# Antibody Fv variants against the D2007.2 MSP domain

The target was the MSP domain of the uncharacterized *Caenorhabditis elegans* protein D2007.2.

Target sequence: GVTVIPRVARFSIEGGLSTHTLMNHSDNRIAVKITCSDNNMYRVTPVYATVEPGQSLPLHIARITSDLIKRDRLCVNILEADGNKEAREIFKKNANTRAPASINMALEA

Starting Fv, numbered sequentially along each chain: VH: QVQLVQSGAEVKKPGASVKVSCKASGYTFTDYGLNWMRQAPGQGLEWMGWISPASRYAKYADKFQGRVTFTLDTSISTAYMELSRLRSDDTAVYYCARLVKSNLVIDYWGQGTLVTVSS VL: DVVMTQSPLSLPVTLGQPASISCRSSQSNKLLLSLKPYHWYLQKPGQSPQLLIYKVSNRASGVPDRFSGSGSGTDFTLKISRVEAEDVGVYYCMQNLLPPFTFGQGTKLEIK

Modelled complex:
């Protein structure tokens, strides 16, 4: 399957950066789309990517400086990727036809 | 309707301290942060730091660390900035300004308080 | 510390003509830049600063639509499509992602 390590991003109220690794342990090329519960407080890169079988993808998350404490999440959405299509195209074309698998990551301050 | 009303102008001698007040109205005081800025005569804006009424967390710009203290009286929705060991180059207009915590927008400013430091 | 560099510092403009002010950030981290932590303020003569544009391109409440902001990465611009007499003052760009929050030097807009 697919794993993300670490699965929790911890920040101080001063904010900053957090680094994580997504690993594709499956036999299939995957498309990834990452969504966030609060795009004013956090940003992630990449938002869209493809990952070949056996390969990994670094994820980088930023948080603003704020003492507004709440639990937030990133959702890592996963579809199998056919051919050489870009991840954005795969998710756009399948928006109403295939439910992606998902991994939730906790964003904690 | 949102207002930040600051205390009046002050004249101080070098070595003294000054305490500027900022009274907030028209919003829930603890839902927002407060910044402090200053502007020397004919100069640009300089950030001094911010404080959160909800958590009492304060961050001071390194330049002012050790000389500035931000305090609060939440019962009257008022913030204070105290600057010690005043020098002539501390002569400036001092501003408080509201911080939206969810996106860091600074949306409303007080009217400013002139502090003059002279012998 | 993030340095905000404005250009020009002095901007004489004929009434009714367009004006443009540029700002450049010394921030190099692309992820932090994507939070768009850049804002514009106007300080009219004798007044405190007022918010014009937040997060690069969003007009604050009550700001006329002749003001617009744009930009990407480290470079962003404030434009006034038709300068009016009430637009006189000093314009500051500002970043407020991570402390210390910093302002540009200011651009003094005057009617010539």
């Amino acid at each position: 399957g697919v794993t993300v390590i670490p699965r929790v991003a911890r920040f101080s109220i001063e904010g900053g950066l957090s680094t994580h690794t997504l690993m594709n342990h499956s036999d299939n090329r995957i498309a990834v789309k990452i969504t966030c519960s609060d795009n004013n407080m956090y940003r992630v890169t990449p938002v869209y990517a493809t990952v070949e079988p056996g390969q990994s993808l670094p994820l980088h998350i930023a948080r603003i400086t704020s003492d507004l404490i709440k639990r937030d999440r990133l959702c890592v959405n996963i579809l199998e990727a056919d051919g050489n299509k870009e991840a954005r195209e795969i998710f756009k074309k399948n928006a109403n036809t295939r439910a992606p698998a998902s991994i939730n990551m906790a964003l904690e301050a | 309707q949102v207002q930040l009303v600051q205390s009046g102008a002050e004249v101080k001698k070098p070595g003294a301290s000054v305490k500027v007040s900022c009274k907030a109205s028209g919003y829930t005081f603890t839902d927002y942060g407060l910044n402090w800025m200053r502007q020397a005569p004919g100069q640009g804006l300089e950030w001094m730091g911010w404080i959160s009424p909800a958590s009492r967390y304060a961050k001071y710009a390194d330049k002012f660390q050790g000389r500035v203290t931000f305090t609060l009286d939440t019962s009257i929705s008022t913030a204070y900035m105290e600057l010690s060991r005043l020098r002539s180059d501390d002569t400036a207009v001092y501003y408080c300004a509201r911080l939206v915590k969810s996106n860091l927008v600074i949306d409303y400013w007080g009217q400013g308080t002139l502090v003059t430091v002279s012998s | 510390d993030v340095v905000m560099t404005q250009s020009p510092l002095s901007l004489p403009v004929t009434l009714g003509q367009p004006a443009s002010i540029s700002c450049r950030s010394s921030q190099s981290n692309k992820l932090l830049l994507s939070l768009k932590p850049y804002h514009w303020y106007l300080q009219k003569p004798g007044q405190s600063p007022q918010l014009l544009i937040y997060k690069v391109s969003n007009r604050a409440s009550g700001v006329p639509d002749r003001f617009s902001g744009s930009g990407s990465g480290t470079d962003f611009t404030l434009k006034i499509s038709r300068v009016e007499a009430e637009d006189v003052g000093v314009y500051y760009c500002m970043q407020n992602l991570l402390p210390p929050f910093t302002f540009g030097q200011g651009t003094k807009l005057e009617i010539k």

All structures and effects on binding described here were computational predictions, not measurements.

## VL L31V

This swap shortened VL L31 in CDR-L1, which lay across target strand residues R43, V44, T45, H60, I61 and A62. It was predicted to be tolerated, without a gain, so the starting design remained the baseline. Valine kept target H60 and A62 and reached L17, while VH K59 formed a salt bridge with target E14. These gains may have offset losses around target R43.

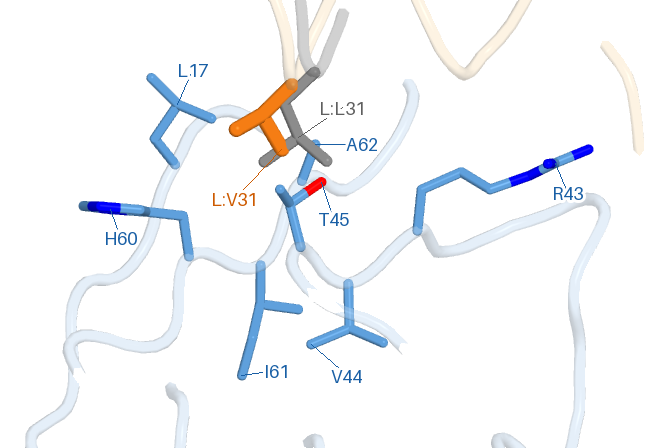
VL L31V, with the old side chain gray, the new one orange, and target residues including L17, R43, H60 and A62 blue. Only one of the repeated predictions is pictured each time, with dashes for its possible hydrogen bonds; the text goes by what most predictions agree on, which may be fewer bonds.

## VL F101L

Leucine replaced VL F101 in CDR-L3, whose ring rested against target T65. The variant ranked worse and was dropped. The complex could not be modelled reliably, so a need for the broad aromatic surface was only an inference.

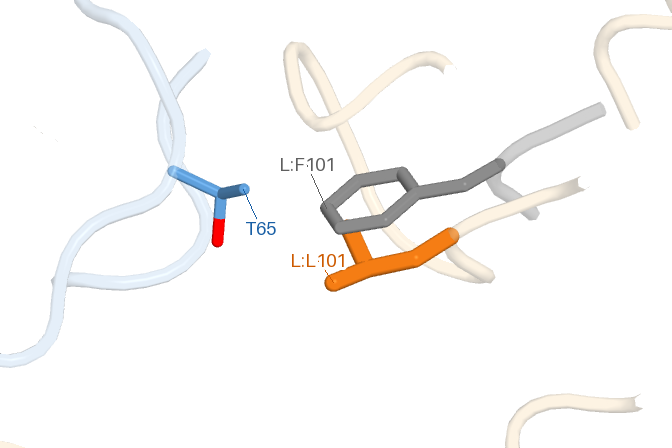
VL F101L beside target T65.

## VH K59T and VH S102L

In the baseline, VH K59 in CDR-H2 only grazed target E14, and VH S102 in CDR-H3 brushed target N40, M41, I64 and L68. Swapping them to threonine and leucine put the variant far behind in the prediction, and neither swap was kept. No dependable binding geometry emerged. Lost charge attraction or crowding by leucine could have been responsible.

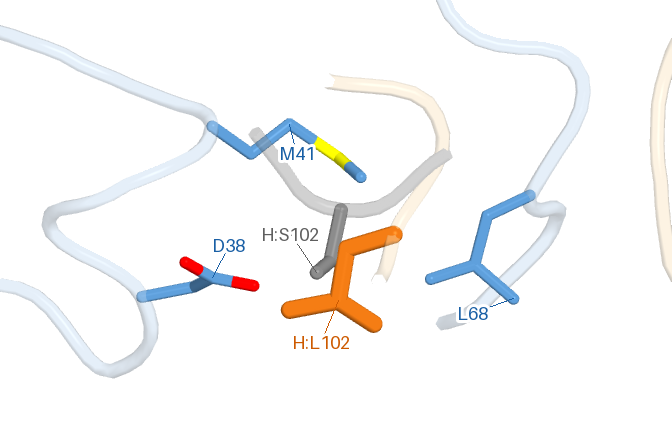
VH S102L with target D38, M41 and L68.

## VH K101R

Arginine replaced VH K101 in CDR-H3, which made a salt bridge with target D67 and a backbone hydrogen bond to target S66. The variant was predicted to bind better and became the baseline. Arginine preserved both interactions and leaned against target L68, and VH K59 paired with target E14. The longer side chain probably reached more of the loop while still complementing its negative charge.

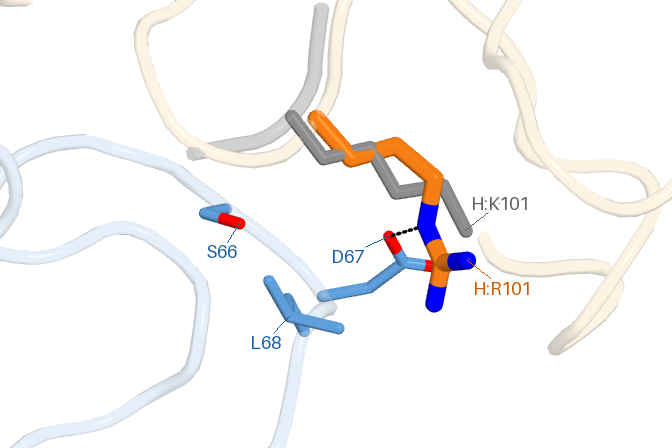
VH K101R with target S66, D67 and L68.

## VL L31V and VL L97I

VL L31, spanning target R43 to T45 and H60 to A62, became valine, while VL L97, which touched target I64 from CDR-L3, became isoleucine. The calculation favored the pair, and both swaps were carried forward. Valine contacted target L17 and H60 to A62. VL I97 formed a backbone-to-backbone hydrogen bond with target T65, and VL L98 met target G16. The earlier neutral result for VL L31V suggested that the benefit lay in CDR-L3, although VL L97I was never tested alone.

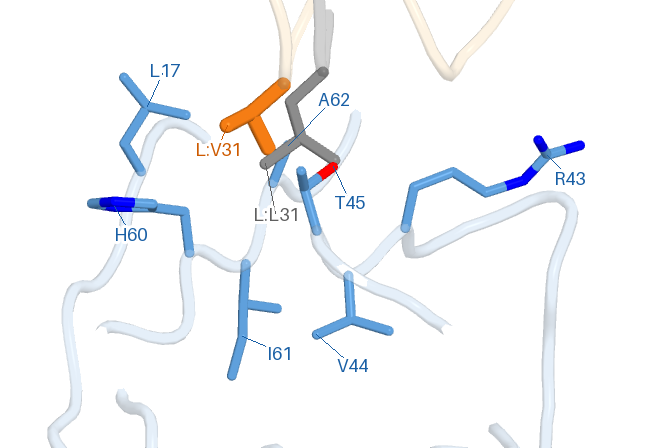
VL L31V with target L17, R43 to T45 and H60 to A62.

## VH W50N and VH R101H

Asparagine replaced VH W50, which pressed against target D67 from CDR-H2, and histidine replaced VH R101, which engaged target S66, D67 and L68. The combination was predicted to be severely damaging and was discarded. The Fv could not be placed with confidence. Losing both a large ring and a dependable positive charge probably undermined recognition of this loop, but the share of each swap was unknown.

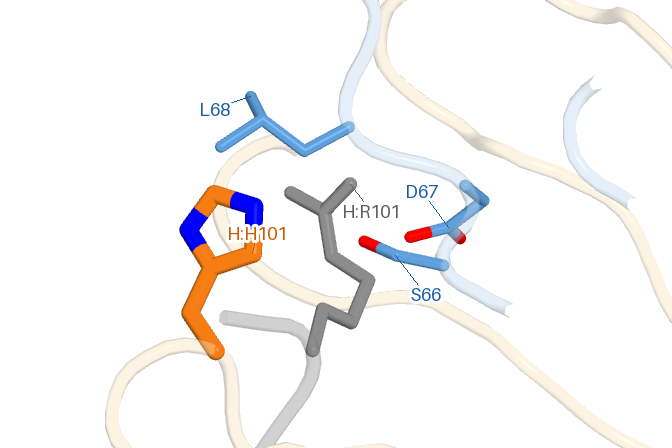
VH R101H with target S66, D67 and L68.

## VL S34W and VL K55T

VL S34 in CDR-L1, with a backbone hydrogen bond to target R43, became tryptophan. VL K55 in CDR-L2, hydrogen-bonded to target N40 and close to the like charge of target R43, became threonine. The variant was predicted to bind worse, and the baseline stood. Tryptophan kept the backbone bond and lay against target R43 and T45, but threonine made no lasting contact. Losing the bond to target N40 may have outweighed both the added surface and any relief of repulsion.

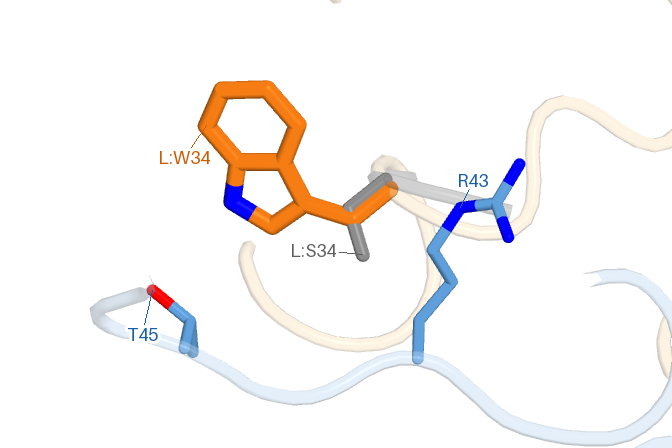
VL S34W with target R43 and T45.

## VH L104G

This swap removed the side chain of VH L104 in CDR-H3, which sat against target I64 and T65. The variant came out ahead in the prediction and became the baseline. Glycine only skimmed target I64, and VL I97 lost its bond to target T65. However, VH W50 reached target T65 and VH R101 gained a hydrogen bond to the backbone of target D67. Less bulk or more backbone freedom may have let these neighbors fit better.

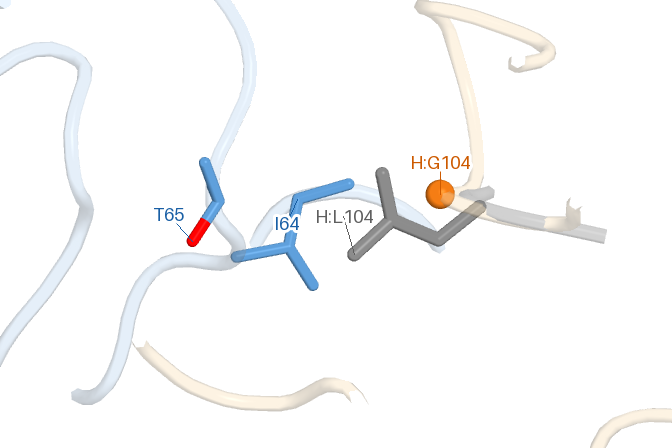
VH L104G with target I64 and T65.

## VL L35D and VL K36S

In CDR-L1, aspartate replaced VL L35, nestled among target Y42, R43, A62 and I64, and serine replaced VL K36, which scarcely reached target R43. The variant ranked far worse and was set aside. Aspartate made a backbone hydrogen bond to target R43 but lost leucine's packing, and VL L32 left target L17. Placing a charge on a largely nonpolar patch was the likeliest cost, though the swaps were not separated.

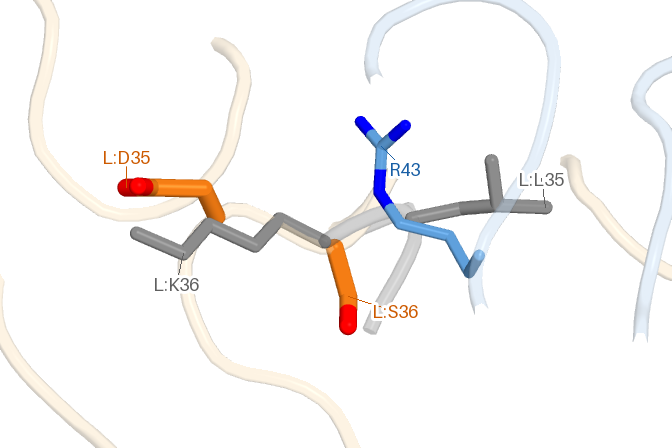
VL L35D and VL K36S near target R43, with the old binder superimposed on the new pose.

## VH L99Q and VL P37L

Neither VH L99 in CDR-H3 nor VL P37 in CDR-L1 consistently touched the target. Swapping them to glutamine and leucine was predicted to be advantageous, and both joined the baseline. Glutamine hydrogen-bonded to the backbone of target T65 and leucine settled against target I64, although VH S55 lost contact with target D67. Either new interaction could have contributed, since an amide suits exposed backbone and leucine suits a hydrophobic side chain.

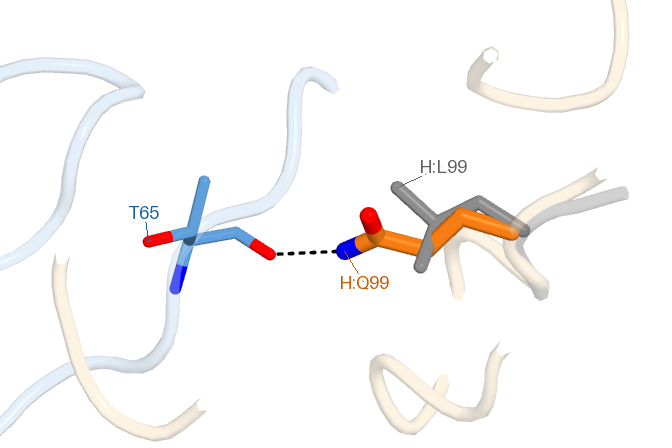
VH L99Q beside target T65.

## VH Y57K

Lysine replaced VH Y57 in CDR-H2, which lay along target I13 and E14 and hydrogen-bonded to the latter. The variant ranked about the same and was not adopted. Lysine retained contact with target I13 but formed no salt bridge with E14, suggesting that tyrosine's hydrogen bond was dispensable.

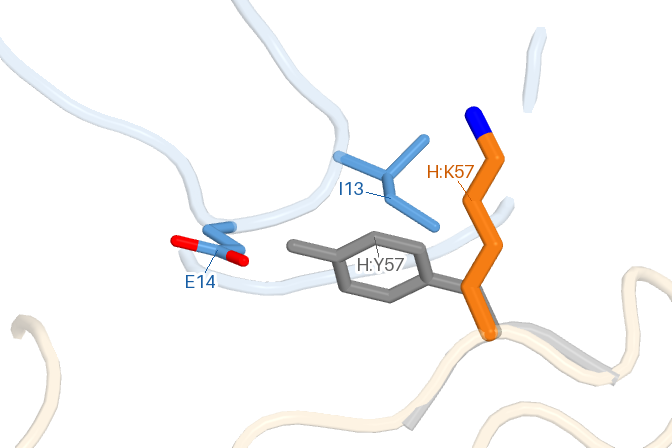
VH Y57K with target I13 and E14.

## VH P53I

VH P53 in CDR-H2, in marginal contact with target D67, became isoleucine. The calculation slightly favored the swap, and it was kept. Isoleucine was just as peripheral, so the contacts did not explain the small gain.

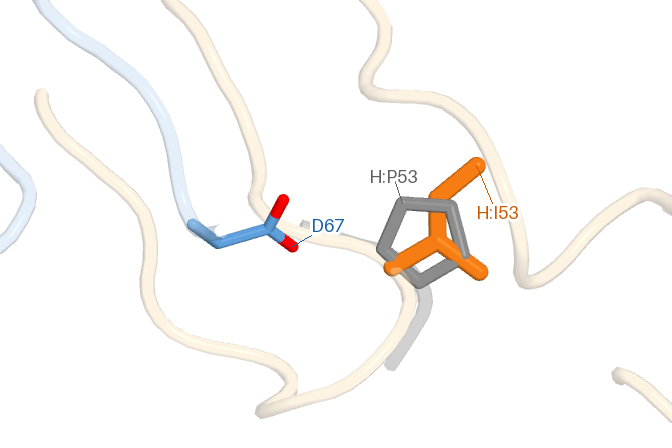
VH P53I near target D67.

## VH S102T and VL S34E

Threonine replaced VH S102, which lightly touched target N40, M41, I64 and L68. Glutamate replaced VL S34, which rested on target R43 and made a backbone hydrogen bond to it. The variant came out level in the prediction, leaving the baseline unchanged. Threonine made firmer contact with target L68, while glutamate stayed against target R43 without the hydrogen bond or a salt bridge. Small gains and losses may have cancelled.

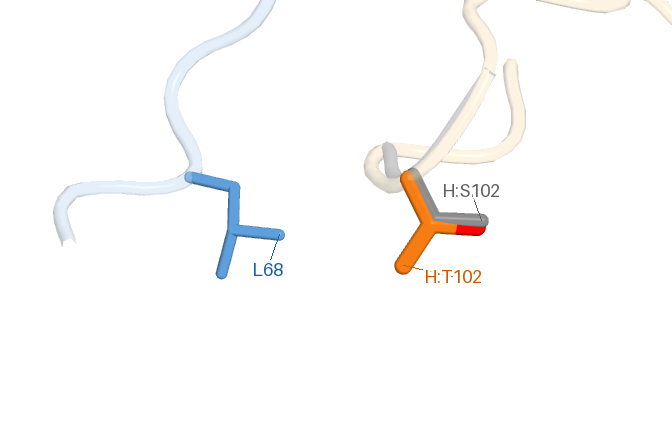
VH S102T beside target L68.

## VL S34K

VL S34, still hydrogen-bonded to target R43, became lysine. The swap was predicted to be tolerated but brought no advantage, and it was not kept. Lysine held the existing contacts and added hydrogen bonds to target T45 and the backbone of target V44. The cost of desolvating and ordering a flexible side chain may have balanced them.

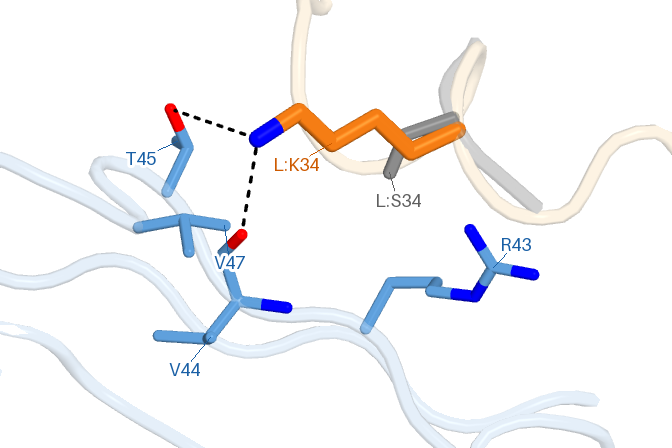
VL S34K with target R43, V44, T45 and V47.

## The final design and what the target favored

The best design carried VH P53I, L99Q, K101R and L104G with VL L31V, P37L and L97I. It was predicted to bind far better than the start, with a confidently modelled interface.

Final Fv: VH: QVQLVQSGAEVKKPGASVKVSCKASGYTFTDYGLNWMRQAPGQGLEWMGWISIASRYAKYADKFQGRVTFTLDTSISTAYMELSRLRSDDTAVYYCARQVRSNGVIDYWGQGTLVTVSS VL: DVVMTQSPLSLPVTLGQPASISCRSSQSNKVLLSLKLYHWYLQKPGQSPQLLIYKVSNRASGVPDRFSGSGSGTDFTLKISRVEAEDVGVYYCMQNILPPFTFGQGTKLEIK

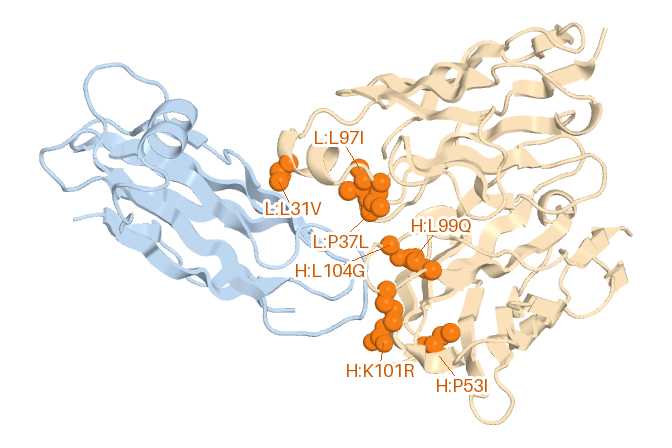
The final complex, with the target pale blue, the binder pale orange and the side chains that differ from the start as orange spheres.

At the target loop from I64 to L68, the predictions favored arginine at VH 101 to pair with D67, and glycine over leucine at VH 104. The preferred design also surrounded target T65 with aromatic rings at VH 50 and VL 101 and a hydrogen-bonding amide at VH 99.

Over the target strands and neighboring I64, the favored arrangement used aliphatic side chains at VL 31, 32, 35 and 37. Lysines at VH 59 and VL 55 supplied polar contacts to target E14 and N40, respectively. VH 57 and VL 34 accepted other polar residues without a predicted gain.

The calculation disfavored leucine at VL 101 and the pairing of VL S34W with K55T. The largest penalties came from VH W50N with R101H, VH K59T with S102L, and VL L35D with K36S. Although these paired swaps left individual causes open, the predictions argued against removing aromatic surface or positive charge near the target's acidic loops, adding much bulk at VH 102, or putting a charge at VL 35.